The target is a bacterial bleomycin resistance protein, a member of a family that protects cells by binding the antibiotic bleomycin. The sequence below may be only one domain of it.

Target sequence: MEDISFRPAIPILRIFDEHKAREFYVDFLGFRIEWEHRYGDNFPLYMQVARGNCILHLSEHHGDCCPGSAVRIEVSHIRLLHAEMRGKKYKYAKPGLDQDDHEVTVTDPFGNRIIFYEQVSS

The binder is an antibody Fv, made of a heavy-chain and a light-chain variable domain.

Starting binder, the first template: VH: QVQLRESGPGLVKPSQTLSLTCTVSGDSVSNSRYLWNWIRQRPGRGLEWIGYIFSDGRTNYNPSLRSRIAISLETAKNQLSLRLSSVSAADTAIYYCARMRYGLGGPPEESAFQFWGQGTLVTVSS VL: DIQMTQSPSSLSASVGDRVTITCRASHNIFKFLNWYQQKPGKAPKLLIYAASRLHSGVPSRFSGSGSRTDFTLTISSLQPEDFAAYYCQQHSKFPLTFGQGTRLEIK

Backbone model:
Amino acid sequence: MEDISFRPAIPILRIFDEHKAREFYVDFLGFRIEWEHRYGDNFPLYMQVARGNCILHLSEHHGDCCPGSAVRIEVSHIRLLHAEMRGKKYKYAKPGLDQDDHEVTVTDPFGNRIIFYEQVSS
Amino acid sequence: QVQLRESGPGLVKPSQTLSLTCTVSGDSVSNSRYLWNWIRQRPGRGLEWIGYIFSDGRTNYNPSLRSRIAISLETAKNQLSLRLSSVSAADTAIYYCARMRYGLGGPPEESAFQFWGQGTLVTVSS
Amino acid sequence: DIQMTQSPSSLSASVGDRVTITCRASHNIFKFLNWYQQKPGKAPKLLIYAASRLHSGVPSRFSGSGSRTDFTLTISSLQPEDFAAYYCQQHSKFPLTFGQGTRLEIK
């Protein structure tokens, strides 16, 4: 009998607009859309976005989650990520690196906070 | 156990309206986790999706049949119905009802026709 | 509309054979593809959902693979009860559409 094994969690983040979500998660943060789905033309969007091994779900469904959630995402080379963000033309967020150079927080158009951090040497 | 059963007349004359009922047991047609579908299979042909209805009454219909279809819920009897108007011999088929999971609260990966009725043959003939 | 094209339309095989049936979508449907088995006089039965996920109670000799536009159903060792028609079906976009079917017959 095998032991119970957990896999990494996949956060579900509330969105309200497909275009603004794509602008923030794809164009600004460099995620790729792996798939998207609606049950009909007048039904809410649900999509999976990923960058590297990081997977997020973005949902227009009313009951899936509340807006204003926060997630922490470990990254390597956070200074390069910060520079990438600063080089983009996303006018609603100009992320700063914290004074210890290990964390960048950005807020999406729906109030969700994405906190990127780099683990200090192990 | 969820069970679905189609019922209705087996013979319909051309230009009339085909009316079918699907009776559901073991679940409610008002359950917001599911879409309730009609699917048909014409002789010598494959499966053709007709349309579905959601628990709040919203419908989506196959565009090829949309002008002739009405799908509705009868919640007091735990039934869904299909009306197909102005039928011809081309509408002769086995008609199925089927339940599909609506992916509320998670990804839509399990949206498949897991439960089907046994089907009912409707013949359109003078 | 997304057209779903199955190959082959019919196939003759012997018990014990490995069988492969393909399904091609005219547009990217990601992984939103289901497979059904239908025996004569019976309603279709779900085999596989999400392209590769085996439905509860379905024998492990059935498997699915593929993504985007090209999908495959495989039966690793054909059994007598597997002679049936097989249909793929997408739910990525309205309207829901099925492949034309593949009839698997005993040789």

Residues are numbered sequentially along each chain, not by an antibody scheme. Structures and binding effects here are all computed estimates; no experiment has tested them.

The site on the target combines strand residues (I12, E34, W35, E36, H37, Y46, H57) with loop residues (R38, Y39, G40, F43, P44, H61, G63, D64). It is rich in aromatic rings, with acidic groups at E34, E36 and D64. Each variant below changes the template, meaning the best design so far. Try to guess each answer before reading the result.

## Variant 1: heavy-chain L35R + light-chain F30M

Rate heavy-chain L35R + light-chain F30M: predicted to help, hurt, or stay neutral? In the template, heavy-chain L35 (CDR-H1) rests against target Y39, and light-chain F30 (CDR-L1) lies against target W35 and E36.

Result: Predicted to hurt, by a large margin. The template stays as it is. The model does not place either new side chain reliably, so there are no new contacts to read. One plausible reason is that R35 puts a charge where a nonpolar side chain met an aromatic ring, but the two mutations are not separated.

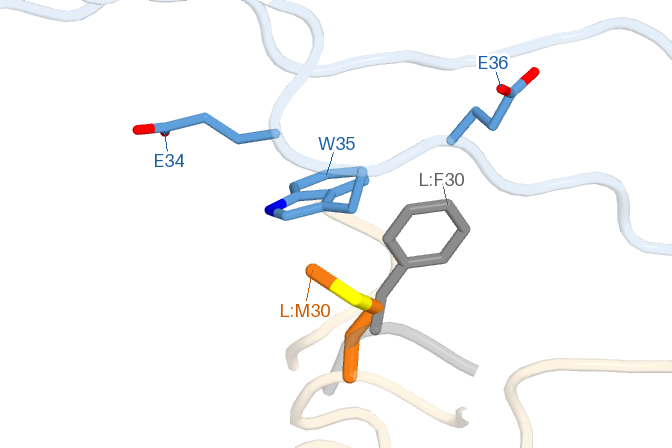
Light-chain F30M near target E34, W35 and E36, with the old side chain in gray, the new one in orange and the target's residues in blue. In every panel, a dashed line is a polar contact in that particular model; some don't hold up in repeat predictions, and the text doesn't count them.

## Variant 2: heavy-chain Y102N + G106L

Estimate whether heavy-chain Y102N + G106L improves, impairs, or maintains predicted binding. Both residues sit in CDR-H3. Y102 contacts target Y39, F43 and H61, while G106 makes only slight contact with Y46 and D64.

Result: Likely maintains binding, according to the model. The template is kept. N102 now only grazes Y39, and L106 finds no lasting contact. Heavy-chain L104, however, settles against H61, which may offset part of what the smaller N102 gives up.

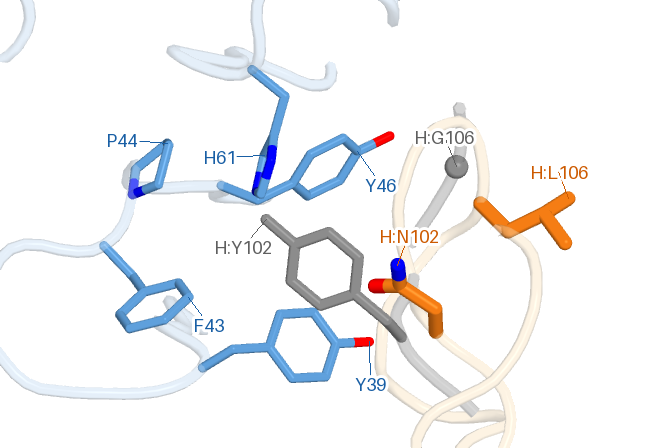
Heavy-chain Y102N and G106L near target Y39, F43, P44, Y46 and H61.

## Variant 3: heavy-chain P108A + light-chain F32L

We would like to know, if possible, whether the heavy-chain P108A + light-chain F32L variant should be considered a predicted downgrade from the template. Heavy-chain P108 (CDR-H3) makes slight contact with target Y39. Light-chain F32 (CDR-L1) lies against W35 and H37.

Result: Yes, a predicted downgrade. The template does not change. Neither new residue is placed with confidence, so the contacts cannot explain the loss. L32 lacks the aromatic ring that met W35 and H37, which may matter, though A108 could contribute as well.

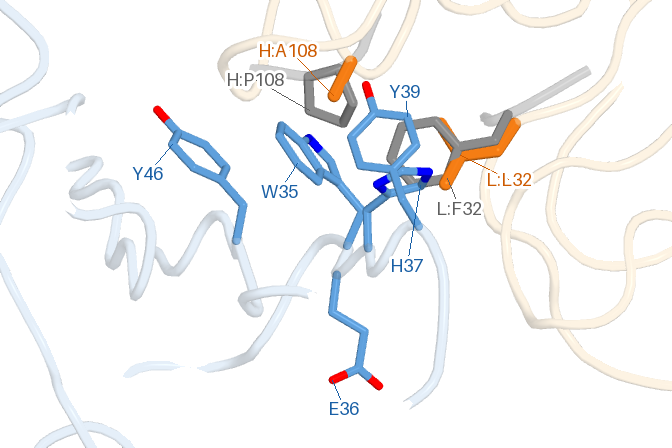
Light-chain F32L and heavy-chain P108A near target W35, E36, H37, Y39 and Y46.

## Variant 4: heavy-chain G106L + P107Q

Is the heavy-chain G106L + P107Q variant a predicted improvement over the template for binding the target? In CDR-H3, G106 again touches Y46 and D64 only lightly, and P107 sits against W35 and Y46.

Result: No, it's predicted to be on par. The template remains in place. L106 makes no lasting contact, and Q107 shifts to H57. The neighboring heavy-chain P108 moves onto Y46, so one nonpolar proline may be covering for the other.

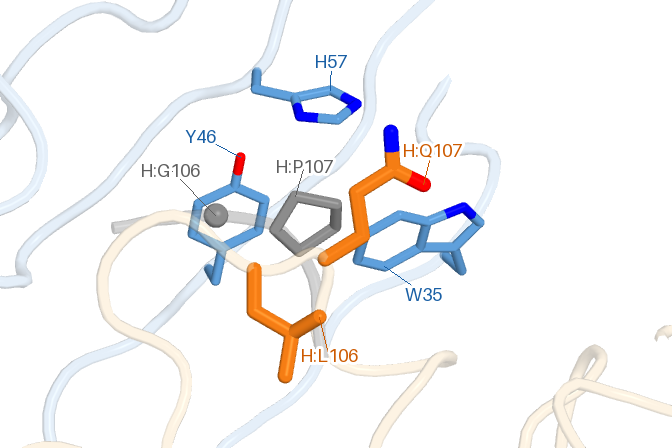
Heavy-chain P107Q and G106L near target W35, Y46 and H57.

## Variant 5: light-chain F30Y + F94Y

Explain whether the light-chain F30Y + F94Y variant gains or loses predicted affinity for the target compared with the template. F30 (CDR-L1) lies against W35 and E36, while F94 (CDR-L3) has no lasting target contact.

Result: It gains affinity in the model, and this variant becomes the template. Y30 now reaches E34 as well as W35 and E36, and hydrogen-bonds to E36. Y94 contacts R38, Y39 and G40. Tyrosine keeps the aromatic ring and adds a polar hydroxyl, which plausibly suits this mix of aromatic and charged neighbors. The two mutations share the credit.

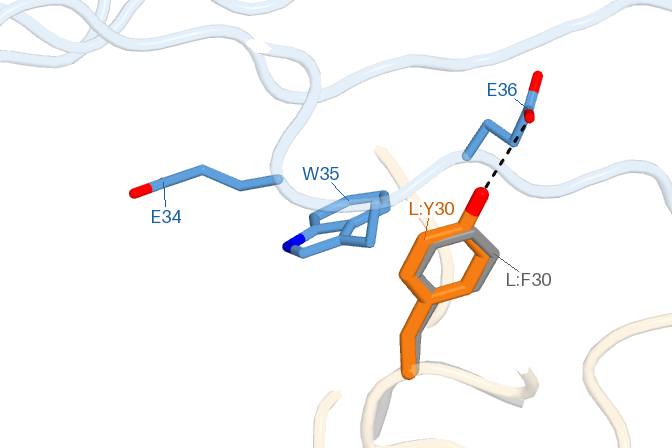
Light-chain F30Y near target E34, W35 and E36.

## Variant 6: heavy-chain F54L + G106H

Rate heavy-chain F54L + G106H: predicted to help, hurt, or stay neutral? In the current template, F54 (CDR-H2) has no lasting target contact, and G106 (CDR-H3) lightly touches Y39, Y46 and D64.

Result: Predicted to help. This variant is the new template. L54 sits against F43, a reasonable match of nonpolar surfaces, while H106 makes no lasting contact of its own. Around them, Y52 gains F43, P108 gains W35, and the L104 backbone hydrogen-bonds to D64. In exchange, the backbone bonds from G103 to Y39 and from G105 to Y46 disappear, as does P107's contact with W35. The gain cannot be assigned to one mutation.

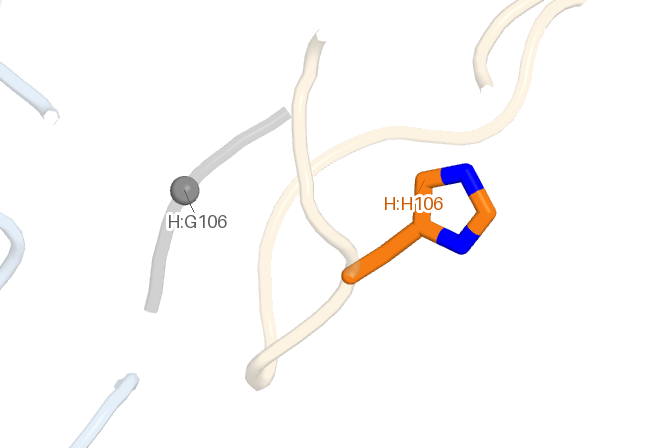
Heavy-chain G106H, with the old binder laid onto the new pose and no target residue close enough to be drawn.

## Variant 7: heavy-chain L35Y + Y52M

Estimate whether heavy-chain L35Y + Y52M improves, impairs, or maintains predicted binding. L35 (CDR-H1) lies against Y39. Y52 (CDR-H2) contacts F43, and its side chain hydrogen-bonds to the backbone of Y39.

Result: Likely impairs binding, by prediction. The template holds. Y35 still meets Y39 and M52 still meets F43, but the bond from position 52 is gone. Y102 gains a hydrogen bond to H61 and P107 gains W35, while P108 loses Y39 and E109 loses its hydrogen bond to W35. Replacing an aromatic, polar side chain with methionine may be part of the cost.

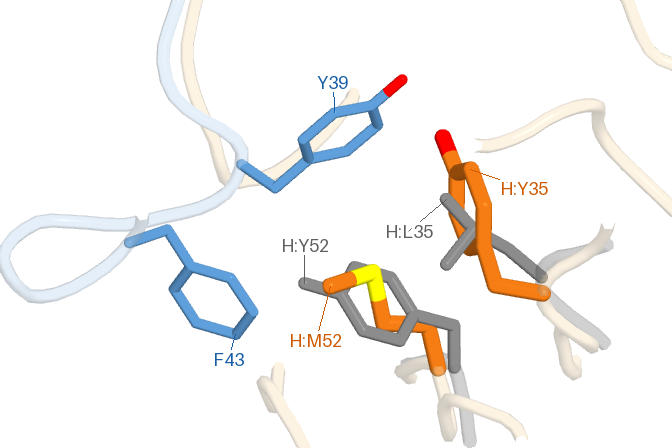
Heavy-chain Y52M and L35Y near target Y39 and F43.

## Variant 8: heavy-chain Y52W + L104M

We would like to know, if possible, whether the heavy-chain Y52W + L104M variant should be considered a predicted downgrade from the template. Y52 has the contacts just described. L104 (CDR-H3) rests against G63, and its backbone hydrogen-bonds to D64.

Result: No, essentially a lateral move in the model. The template carries on unchanged. W52 keeps the hydrogen bond and F43, and adds contact with Y39's side of the site. M104 repeats L104's contacts. Both swaps preserve the general character of the side chain, which fits the small effect.

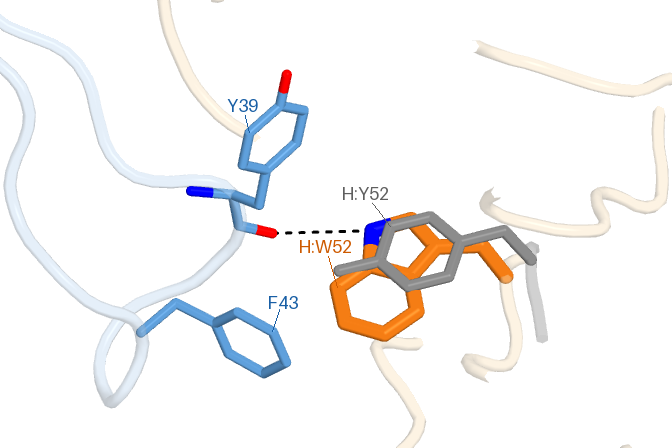
Heavy-chain Y52W near target Y39 and F43.

## Variant 9: heavy-chain Y102S + light-chain S92R

Is the heavy-chain Y102S + light-chain S92R variant a predicted improvement over the template for binding the target? Heavy-chain Y102 (CDR-H3) contacts Y39 and H61. Light-chain S92 (CDR-L3) touches H37 and R38 only lightly.

Result: No, it's a predicted step backward. The template stands. S102 keeps Y39 but loses H61, and the R92 side chain hydrogen-bonds to the backbone of E36. The small serine probably gives up useful aromatic surface. Unlike in variant 2, no neighbor is seen taking over H61.

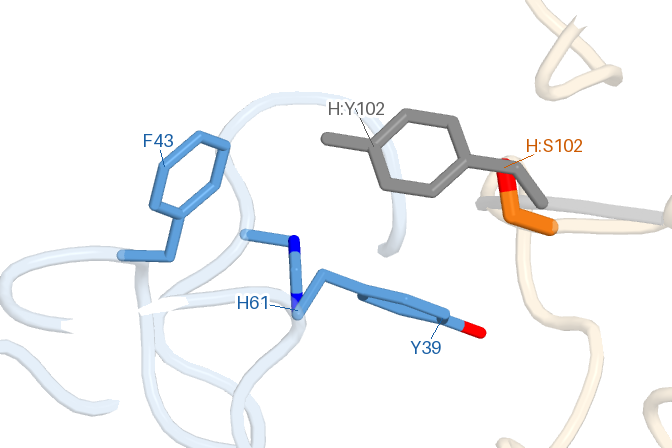
Heavy-chain Y102S near target Y39, F43 and H61.

## Variant 10: heavy-chain L54V + S111Y

Explain whether the heavy-chain L54V + S111Y variant gains or loses predicted affinity for the target compared with the template. L54 (CDR-H2) sits against F43, and S111 (CDR-H3) makes slight contact with Y39.

Result: It loses affinity in the model, and the loss is large. The template is retained. V54 still meets F43, Y111 now lies against Y39, and Y52 also gains Y39, while P108 loses it. The much larger Y111 may disturb its surroundings, but the contacts alone do not account for so big a drop.

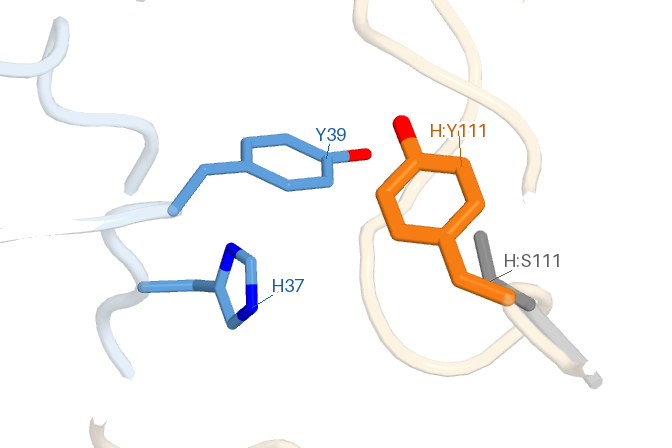
Heavy-chain S111Y near target H37 and Y39.

## Variant 11: heavy-chain L54I + L104R

Rate heavy-chain L54I + L104R: predicted to help, hurt, or stay neutral? L54 still covers F43. L104 still rests against G63 and bonds to D64 through its backbone.

Result: Predicted neutral. The template is untouched. I54 has no lasting contact, and R104 leaves G63 but keeps the backbone bond to D64. That bond does not come from the side chain, which may help position 104 tolerate the change.

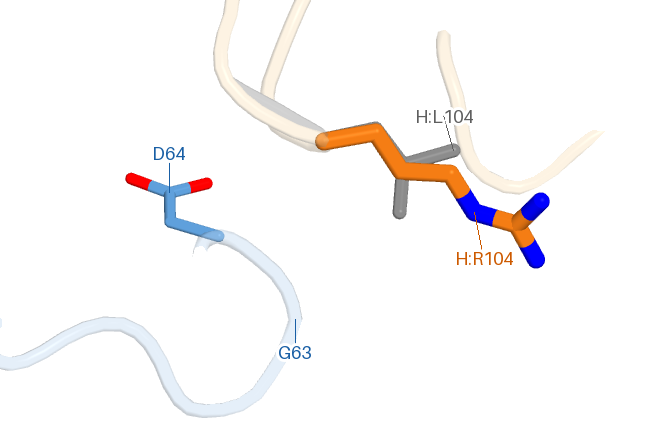
Heavy-chain L104R near target G63 and D64.

## Variant 12: heavy-chain Y52F + L104D

Estimate whether heavy-chain Y52F + L104D improves, impairs, or maintains predicted binding. Y52 contacts F43 and hydrogen-bonds to the Y39 backbone. L104 contacts G63 and makes its backbone bond to D64.

Result: Likely improves binding, by prediction, and this variant takes over as the template. F52 gives up the hydrogen bond but lies against both Y39 and F43. D104 leaves G63 and keeps the backbone bond. An aromatic, less polar F52 plausibly suits those two rings. The contacts show no clear benefit from D104, and the mutations are not tested apart.

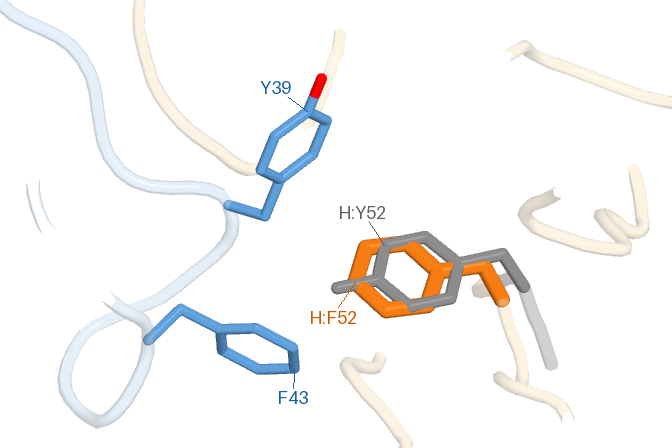
Heavy-chain Y52F near target Y39 and F43.

## Variant 13: heavy-chain R58G + D104E

We would like to know, if possible, whether the heavy-chain R58G + D104E variant should be considered a predicted downgrade from the template. R58 (CDR-H2) lies against F43, and D104 (CDR-H3) holds D64 through its backbone.

Result: No, essentially a lateral move, as modeled. The template stays put. G58, with no side chain to offer, loses F43, while E104 keeps the bond to D64 and the same negative charge. Other heavy-chain residues still cover F43, which may cushion the loss.

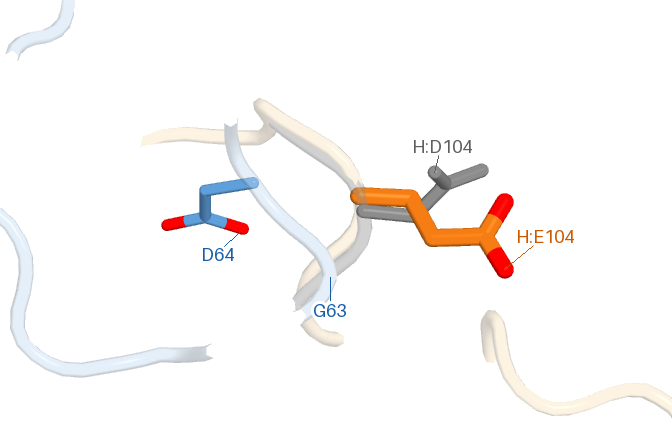
Heavy-chain D104E near target G63 and D64.

## Variant 14: heavy-chain P108N + light-chain Y30L

Is the heavy-chain P108N + light-chain Y30L variant a predicted improvement over the template for binding the target? Heavy-chain P108 (CDR-H3) now contacts W35, H37, Y39 and Y46. Light-chain Y30 (CDR-L1) lies against E34 and W35.

Result: No, it's a large predicted step backward. The template is not replaced. N108 has no lasting contact, and L30 keeps only W35. Y102 gains F43, but L54 loses F43, P107 loses H57, and D104 loses its backbone bond to D64. Polar N108 is probably a poor substitute for proline among these aromatic residues, though Y30L may add to the damage.

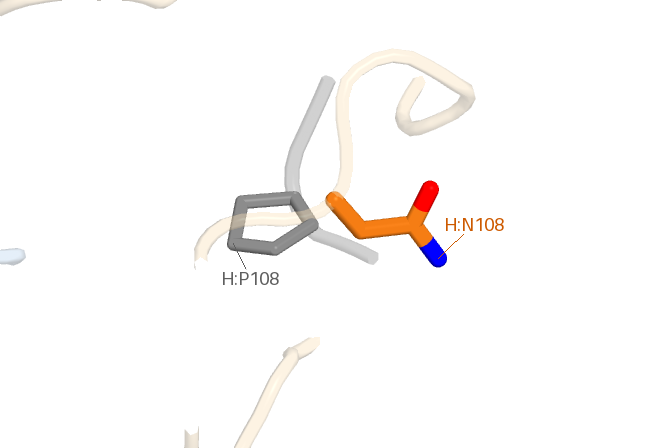
Heavy-chain P108N, with the old binder laid onto the new pose and no target residue close enough to be drawn.

## What this target wants from a binder

The best design overall is the template set by variant 12. It carries heavy-chain Y52F + F54L + L104D + G106H and light-chain F30Y + F94Y, and it is predicted to bind far better than the starting binder.

Final sequence: VH: QVQLRESGPGLVKPSQTLSLTCTVSGDSVSNSRYLWNWIRQRPGRGLEWIGFILSDGRTNYNPSLRSRIAISLETAKNQLSLRLSSVSAADTAIYYCARMRYGDGHPPEESAFQFWGQGTLVTVSS VL: DIQMTQSPSSLSASVGDRVTITCRASHNIYKFLNWYQQKPGKAPKLLIYAASRLHSGVPSRFSGSGSRTDFTLTISSLQPEDFAAYYCQQHSKYPLTFGQGTRLEIK

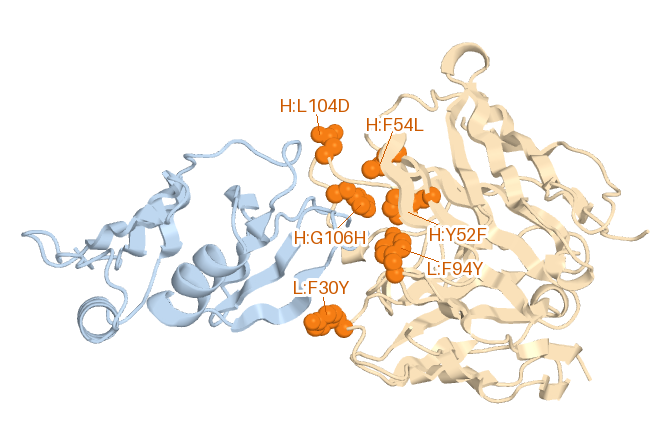
The whole final complex, with the target in pale blue, the binder in pale orange and the side chains that differ from the start shown as orange spheres.

The predictions favor nonpolar and aromatic side chains against the rings of W35, Y39, F43 and Y46. Heavy-chain position 52 wants an aromatic: Y, W and F all serve, while M appears in a losing pair. Leucine at heavy-chain 54 covers F43 in the best design, yet the I54 pair is neutral, so that need is loose. Heavy-chain P108 is worth keeping, since both pairs that replace it lose. Heavy-chain Y102 is useful but not strictly required, because its loss is tolerated once, when L104 reaches H61.

On the light chain, an aromatic at 30 looks best, with tyrosine in a winning pair and both M and L in strongly losing ones. F32 is best left alone, and Y94 adds contact with Y39. At heavy-chain 104 the backbone bond to D64 seems to matter more than the side chain, since L, M, R, D and E all keep it without a predicted loss.

What to avoid, with the doubt that paired mutations bring, is a charge at heavy-chain 35, a bulky tyrosine at heavy-chain 111, and small or polar replacements at P108.